# Designing an antibody against heart fatty acid-binding protein

The target is fatty acid-binding protein 3, muscle and heart: MADAFIGTWNLKESKNFDEYMKGIGVGFATRQVANMTKPTTIISKEGDVFTLKTVSTFKSTEINFKLGEEFDETTADDRKVKSVITLDGGKLLHVQKWDGKETTLLREVSDNNLTLTLTLGDIVSTRHYVKAE

The starting antibody Fv, numbered sequentially along each chain: VH: EVQLVESGGGLVQPGGSLRLSCAASGFVDLFYIDHWVRQAPGKGLEWVAATMSFIGTYTYADSVKGRFTISADTSKNTAYLQMNSLRAEDTAVYYCARQVLLSSKKRIYWGQGTLVTVSS VL: DIQMTQSPSSLSASVGDRVTITCRASQSEVFVIAWYQQKPGKAPKLLIYSAYNPASGVPSRFSGSRSGTDFTLTISSLQPEDFATYYCQQQEPPSTFGQGTKVEIK

Modelled complex:
Amino acid sequence: MADAFIGTWNLKESKNFDEYMKGIGVGFATRQVANMTKPTTIISKEGDVFTLKTVSTFKSTEINFKLGEEFDETTADDRKVKSVITLDGGKLLHVQKWDGKETTLLREVSDNNLTLTLTLGDIVSTRHYVKAE
Amino acid sequence: EVQLVESGGGLVQPGGSLRLSCAASGFVDLFYIDHWVRQAPGKGLEWVAATMSFIGTYTYADSVKGRFTISADTSKNTAYLQMNSLRAEDTAVYYCARQVLLSSKKRIYWGQGTLVTVSS
Amino acid sequence: DIQMTQSPSSLSASVGDRVTITCRASQSEVFVIAWYQQKPGKAPKLLIYSAYNPASGVPSRFSGSRSGTDFTLTISSLQPEDFATYYCQQQEPPSTFGQGTKVEIK
């Protein structure tokens, strides 16, 4: 259920993240900083409103959303997207749409592990987080 | 209030060496790239080299690889370009530029340039 | 290396004209470019970063756009102070500039 996602999650490893960032249009210099950064993701819920924060020494973002409701999002890489976040089969699916393009951010929790799968066409990146106590 | 000042240009013989300096002042940004860009008289801009001191990465144009070395002293907020085996075609005004990664205002700042003339 | 083919190499236009300058990248992986203005005897000045975004203090008549590997700088209503040479720059190492476009005011 959605409550499994609530908590503080620390990034431990990434695979293929540079290729994903390049695909969505992130410039070389920003990708170098992002590749060295291990952010913390903080997910909380009040009523039916979720807050998802991504915090790092480089940059911090915050989104507030209700499941199934489209919202405007300015991403960390300055894209202005239309986003919808849903709970599908116990997985948190975030779809971003901009300029006729689409990317998905799928979060799955198992025990104290959160796997973020980033997909843009054929490009797939995985980022592994571990729950902070 | 931020400033970049190039120095070290001058007249040098072919095969000689020069070291350019780019002194930065007033910058507070932790994440930036320092670039060297040159412009031969009456010609366009040519990128030469860059350093990202925060990760220790150095990149070069093919035309200068093996002859030029970019470096930085972050404690002095200064970037350097060591130019060896100079050729007539290296004659140009050399600019330094600082690209800041987290600023929404000006994303890149330029110095006024220093002239390098390679001539016998 | 990614080449940027800039066109035209020069143009003459009247005050108030709409001017477009195009840079074409040699490879489809170029996603981030900048546009610069340079006046004689001066360092370049950033106009547009990340293909679309005007830098601080840049007049609203300057805009950037992209279609595939074609990047365009537009001056919607040319002013006398816009006499300059304009350059595009792709920012994947090794970085490269277009050849430049000299804009002359009639």
């Amino acid at each position: 259920m959605a409550d499994a996602f609530i908590g503080t999650w620390n990034l431990k490893e990434s695979k293929n993240f540079d290729e994903y960032m390049k695909g969505i249009g992130v410039g070389f210099a920003t990708r170098q900083v992002a590749n060295m950064t291990k952010p913390t993701t903080i997910i909380s819920k009040e009523g039916d409103v979720f807050t998802l924060k991504t915090v790092s020494t480089f940059k911090s973002t915050e989104i507030n959303f209700k499941l199934g409701e489209e919202f405007d999002e300015t991403t960390a890489d300055d894209r202005k997207v239309k986003s919808v976040i849903t709970l599908d089969g116990g997985k948190l699916l975030h779809v971003q749409k901009w300029d006729g393009k689409e990317t998905t951010l799928l979060r799955e929790v198992s025990d104290n592990n959160l796997t973020l799968t980033l997909t843009l066409g054929d490009i797939v990146s995985t980022r592994h987080y571990v729950k902070a106590e | 209030e931020v400033q970049l000042v190039e120095s070290g240009g001058g007249l040098v013989q072919p095969g000689g060496s020069l070291r350019l300096s780019c002194a930065a002042s007033g910058f507070v940004d932790l994440f930036y790239i320092d670039h060297w860009v040159r412009q031969a008289p009456g010609k366009g801009l040519e990128w030469v080299a860059a350093t990202m001191s925060f990760i220790g990465t150095y990149t070069y144009a093919d035309s200068v690889k093996g002859r030029f070395t970019i470096s930085a002293d972050t404690s002095k907020n200064t970037a350097y370009l060591q130019m060896n085996s100079l050729r007539a075609e290296d004659t140009a005004v050399y600019y330094c530029a600082r690209q800041v990664l987290l600023s929404s205002k000006k994303r890149i700042y330029w110095g006024q340039g220093t002239l390098v003339t390679v001539s016998s | 290396d990614i080449q940027m083919t800039q066109s035209p190499s020069s143009l003459s236009a009247s005050v108030g004209d709409r001017v477009t300058i195009t840079c074409r990248a040699s490879q489809s992986e170029v996603f981030v470019i900048a546009w610069y203005q340079q006046k004689p005897g001066k360092a370049p000045k950033l106009l547009i970063y990340s293909a679309y975004n005007p830098a601080s203090g840049v007049p609203s008549r300057f805009s950037g756009s992209r279609s595939g590997t074609d990047f365009t700088l537009t001056i919607s209503s040319l002013q006398p102070e816009d006499f300059a040479t304009y350059y595009c720059q792709q920012q994947e190492p090794p970085s490269t500039f277009g050849q430049g476009t000299k804009v002359e005011i009639k």

All structures and binding changes here are computed, and none has been confirmed by measurement.

## Heavy- and light-chain loops

Trial 1: What happens with heavy-chain F31P/I55Y/L102F plus light-chain E92R?

Prediction: Binding is much weaker, and the starting design remains the running best. Originally, heavy-chain F31 rests on target V33 and F58, I55 on Q32 and M36, and L102 on F58. Light-chain E92 touches target F28 and forms a salt bridge with R31. The variant has no reliable pose. Placing arginine near arginine could be costly, but four simultaneous changes leave the cause open.

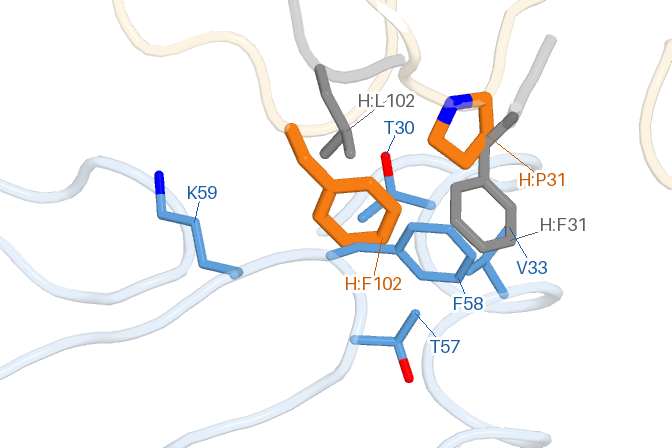
Heavy-chain L102F and F31P near target V33 and F58, with old side chains gray, new ones orange and target residues blue. Dashes in these pictures mark polar contacts in a single prediction; the text goes by what most predictions agree on, which may be fewer bonds.

Trial 2: How about heavy-chain I55W/L102R with light-chain F31Y/E92V?

Prediction: Affinity decreases sharply, again without a dependable pose. Light-chain F31 only grazes target K22 and G25 in the starting design, so it has little contact to lose. Both trials so far alter heavy-chain I55 and L102 and remove the light-chain E92 charge, so several explanations remain.

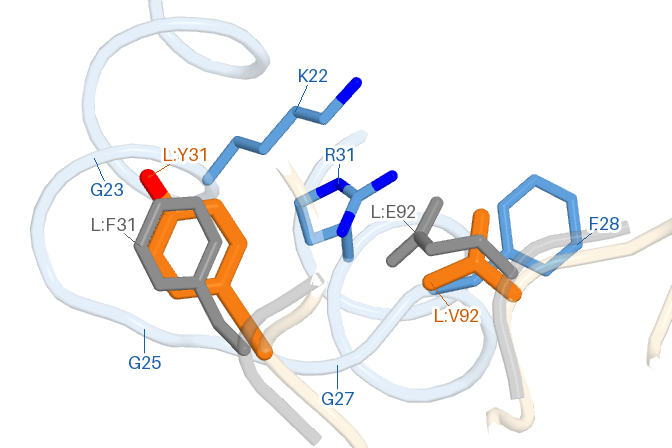
Light-chain F31Y/E92V, overlaid on the earlier pose, near target K22, F28 and R31.

Trial 3: What does heavy-chain F54I/I55V/L102F do alongside light-chain V30Y?

Prediction: Binding is stronger, and all four substitutions enter the running best. Light-chain Y30 reaches target K22 and G23, where valine made no lasting contact. Heavy-chain F102 lies against target T30 and V33 instead of F58, V55 keeps Q32 and M36, and I54 gives up the old contacts with V33 and M36. Light-chain E92 also picks up target K22. The new aromatic rings may bury useful surface, although no single substitution can take the credit.

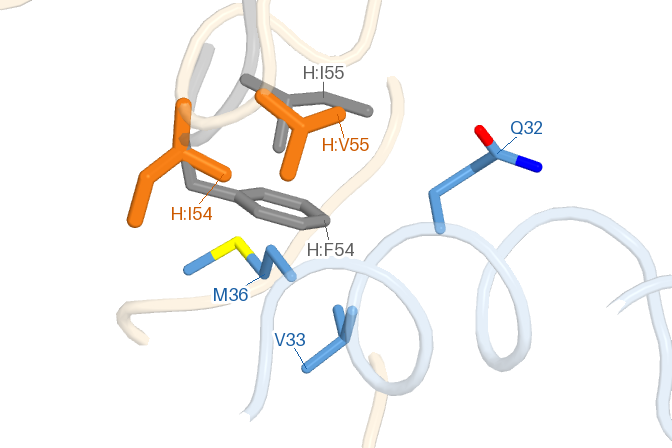
Heavy-chain I55V and F54I beside target Q32, V33 and M36.

Trial 4: Does heavy-chain I33V/V55H make a difference?

Prediction: The pair is tolerated, with affinity about unchanged, and is not kept. Heavy-chain I33 packs against target F28 and A29, whereas the shorter valine just brushes A29. Heavy-chain M52 gains contact with A29, perhaps compensating. Histidine at 55 meets target Q32 and M36 as valine does, suggesting some freedom at that position.

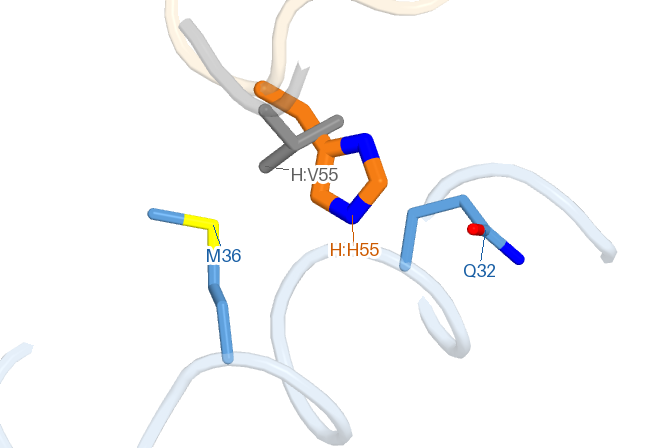
Heavy-chain V55H beside target Q32 and M36.

Trial 5: What follows from heavy-chain Q99I/L101Y/F102V and light-chain E29Y?

Prediction: The design binds far worse and is dropped. Heavy-chain V102 loses the ring's contacts with target T30 and V33, and I99 loses a faint touch on A29. Heavy-chain Y101 keeps target A29 and adds F58, while neither residue at light-chain 29 holds a contact. Lost packing at 102 or crowding at 101 could contribute, but this trial cannot separate them.

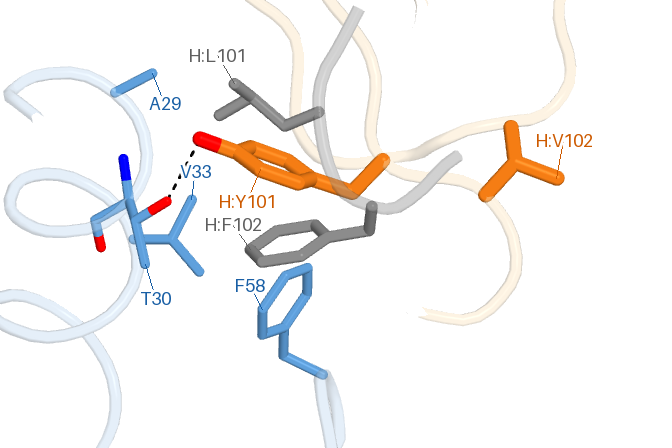
Heavy-chain L101Y/F102V near target A29, T30, V33 and F58.

## The light chain near target K22 and R31

Trial 6: How does light-chain E92R/P93V fare?

Prediction: It is severely damaging, and no credible pose emerges. In the running best, light-chain E92 pairs with target R31 and touches K22, while P93 sits on F28. Arginine would bring a positive charge toward two positive target residues, and replacing proline may loosen CDR-L3.

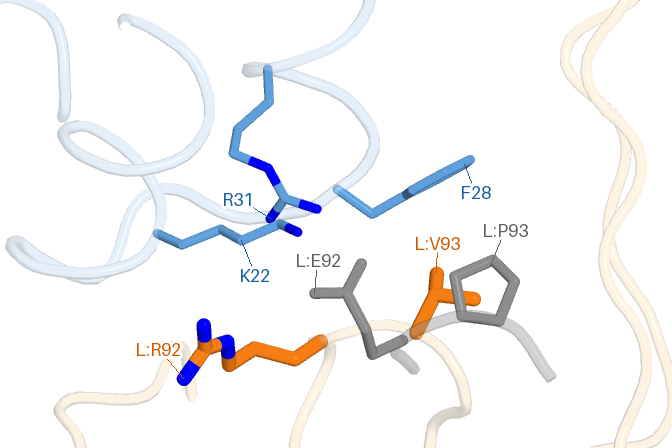
Light-chain E92R/P93V near target K22, F28 and R31.

Trial 7: What about light-chain E29R alone?

Prediction: Affinity is essentially the same, so the running best stands. Light-chain E29 forms a salt bridge with target K22 in the starting design, but has no stable contact in the running best. Arginine makes none either, which probably explains why reversing this charge matters so little. Light-chain E92 loses its touch on K22 at no apparent cost.

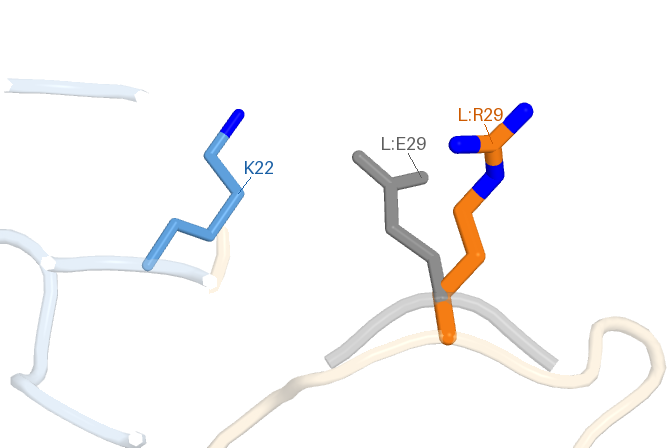
Light-chain E29R near target K22.

Trial 8: What is the effect of light-chain E92Q?

Prediction: Binding is much weaker, with no trustworthy pose. Glutamine has nearly the shape of glutamate and can still form hydrogen bonds, but it lacks the charge for a salt bridge with target R31. Because this substitution stands alone, it points to that charge as an anchor. Its loss may also account for much of trials 1, 2 and 6.

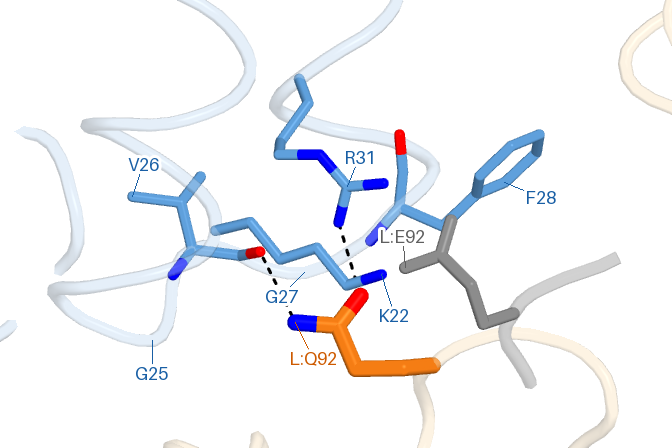
Light-chain E92Q near target K22, F28 and R31.

## Around the target's F28–M36 helix

Trial 9: What does a larger ring do in heavy-chain F102W?

Prediction: It is tolerated without a clear gain and is not carried forward. Phenylalanine touches target T30 and V33, while tryptophan settles on nothing, and heavy-chain M52 gains target A29. The ring's packing therefore seems dispensable, which makes its loss a less likely sole explanation for trial 5.

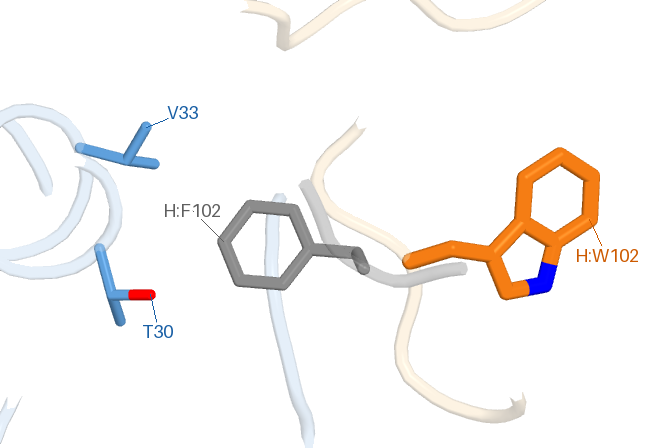
Heavy-chain F102W near target T30 and V33.

Trial 10: What comes of heavy-chain T57A with light-chain P93K?

Prediction: Affinity decreases steeply, and the pair is discarded. Both original residues contact target F28. Lysine still reaches it, but alanine does not, and heavy-chain I33 loses it too. A thinner wall around this hydrophobic ring is a plausible cause, as is the loss of proline's rigidity or the added positive charge.

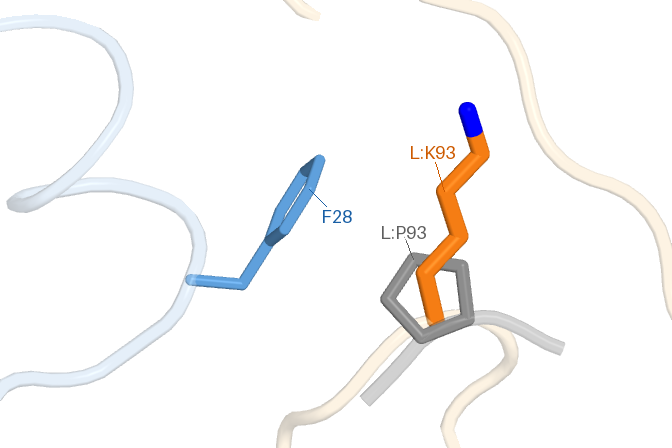
Light-chain P93K beside target F28.

Trial 11: How do heavy-chain F31W/L101I and light-chain Y30L/P93V perform together?

Prediction: They bind far worse, leaving the running best in place. Heavy-chain W31 keeps target V33 but trades F58 for M36, and I101 adds V33 to its A29 contact. Light-chain L30 shifts from target K22 and G23 to I24 and G25, while V93 stays on F28. Every changed residue still touches the target, so the contacts offer no clear explanation. All three variants lacking light-chain P93 are predicted to bind much worse, though each carries other changes.

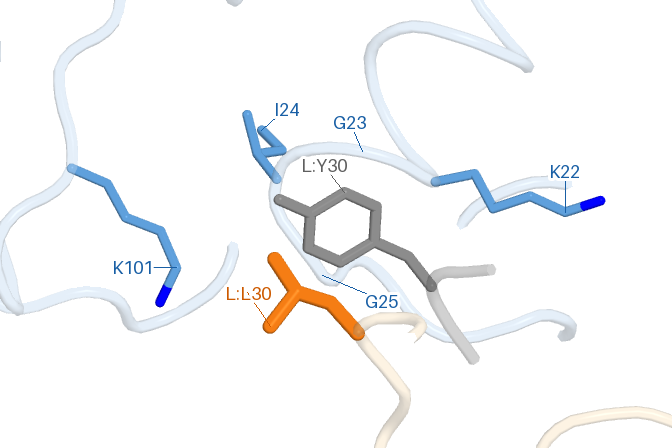
Light-chain Y30L near target K22, G23, I24 and G25.

Trial 12: What results from heavy-chain F31M plus light-chain E29D/V32Y/E92V?

Prediction: The combination is highly damaging and yields no convincing pose. Light-chain V32 normally lies against target G27, where tyrosine might be too bulky, and heavy-chain F31 gives up the ring that meets V33 and F58. Given trial 8, however, losing the light-chain E92 salt bridge could be enough by itself.

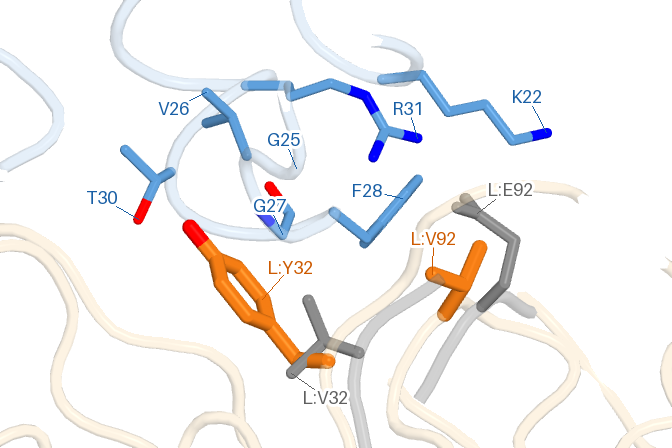
Light-chain V32Y/E92V, overlaid on the earlier pose, near target G27, F28 and R31.

Trial 13: What happens with light-chain E92F on its own?

Prediction: Binding is far weaker, and the pose is again unresolved. A ring could in principle stack against target R31 or nearby F28, but it apparently cannot replace the salt bridge. Glutamine, phenylalanine, valine and arginine differ widely, yet all lack a negative charge.

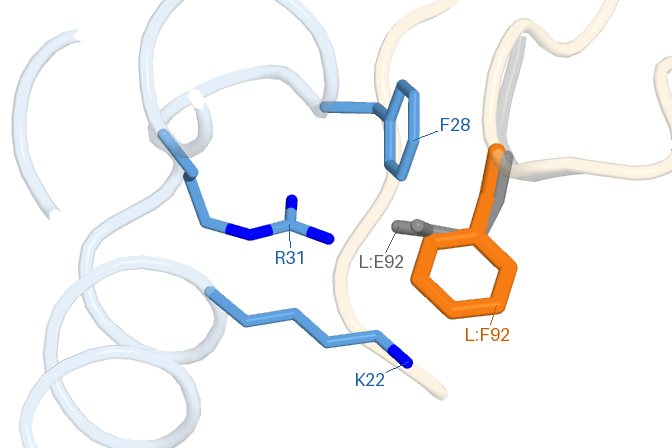
Light-chain E92F, overlaid on the earlier pose, near target K22, F28 and R31.

Trial 14: What does heavy-chain T59R do with light-chain Q91D?

Prediction: Affinity increases, and both substitutions join the running best. Heavy-chain R59 lies against target F28, which threonine did not steadily reach. Light-chain D91 forms a hydrogen bond to the F28 backbone, replacing a glancing contact, and heavy-chain T57 gains a hydrogen bond to target Q32. Aspartate suits the start of a helix, where backbone NH groups lack partners, and arginine can lie flat on a ring. Either substitution, or both, may supply the gain.

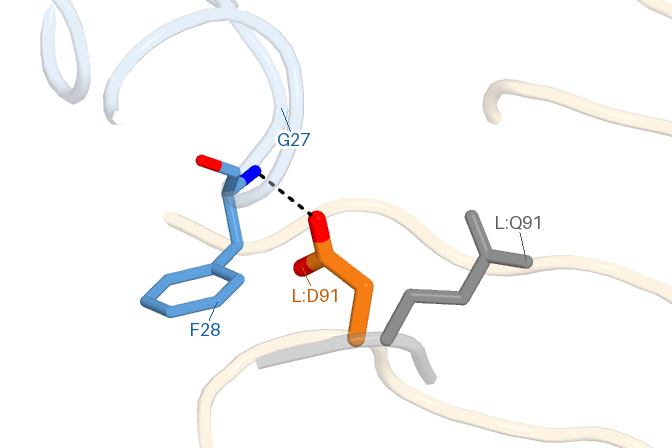
Light-chain Q91D beside target G27 and F28.

## CDR-H3 and the target's T57–K59 loop

Trial 15: How does heavy-chain F102R change things?

Prediction: The design binds better and becomes the running best. Phenylalanine, by now touching target T30, V33 and F58, gives way to an arginine that packs against F58 and forms hydrogen bonds to the T57 and F58 backbone. Heavy-chain L101 also gains F58, while heavy-chain T57 lets go of target Q32. Arginine's reach and hydrogen-bond donors likely suit the loop's carbonyl groups. It also appears in trial 2, where losing light-chain E92 may have masked any benefit.

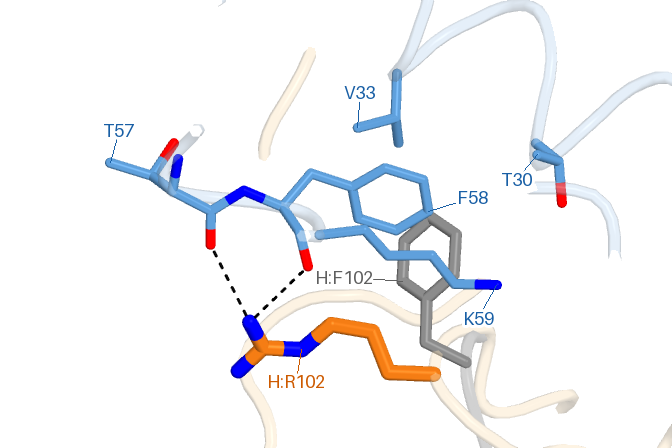
Heavy-chain F102R near target T30, V33, T57 and F58.

## What this target wants

The best design overall carries heavy-chain F54I/I55V/T59R/L102R and light-chain V30Y/Q91D. It has a confidently modelled interface and is predicted to bind far better than the starting design.

Its sequence: VH: EVQLVESGGGLVQPGGSLRLSCAASGFVDLFYIDHWVRQAPGKGLEWVAATMSIVGTYRYADSVKGRFTISADTSKNTAYLQMNSLRAEDTAVYYCARQVLRSSKKRIYWGQGTLVTVSS VL: DIQMTQSPSSLSASVGDRVTITCRASQSEYFVIAWYQQKPGKAPKLLIYSAYNPASGVPSRFSGSRSGTDFTLTISSLQPEDFATYYCQQDEPPSTFGQGTKVEIK

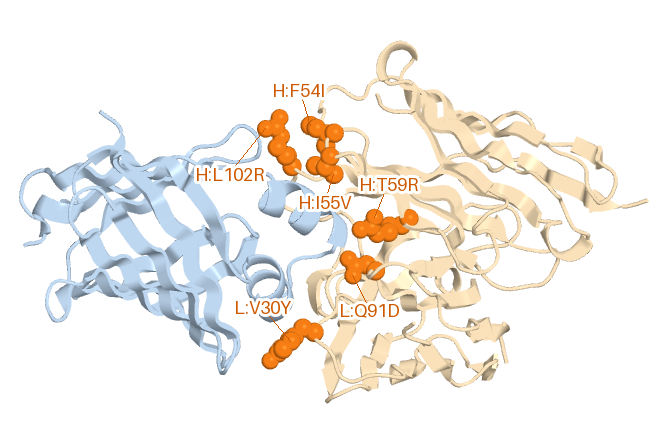
The final complex, with the target pale blue, the binder pale orange and side chains that differ from the start as orange spheres.

Above all, the predictions favor glutamate at light-chain 92, paired with target R31. They also favor surrounding target F28, with heavy-chain I33, T57 and R59 and light-chain P93 against the residue and light-chain D91 bonded to its backbone.

Hydrophobic heavy-chain F31, M52, V55 and L101 cover the helix from target A29 to M36. At the edges, the favored design places light-chain Y30 against target K22 and G23, and heavy-chain R102 against the backbone of target T57 and F58. Of the retained substitutions, only that arginine shows its predicted benefit in isolation.

Light-chain 29 and heavy-chain 55 appear to allow some variety, and a larger ring at heavy-chain 102 brings no predicted gain. The predictions argue firmly against neutralizing or reversing the charge of light-chain E92, and more tentatively against replacing light-chain P93 or thinning the packing around target F28.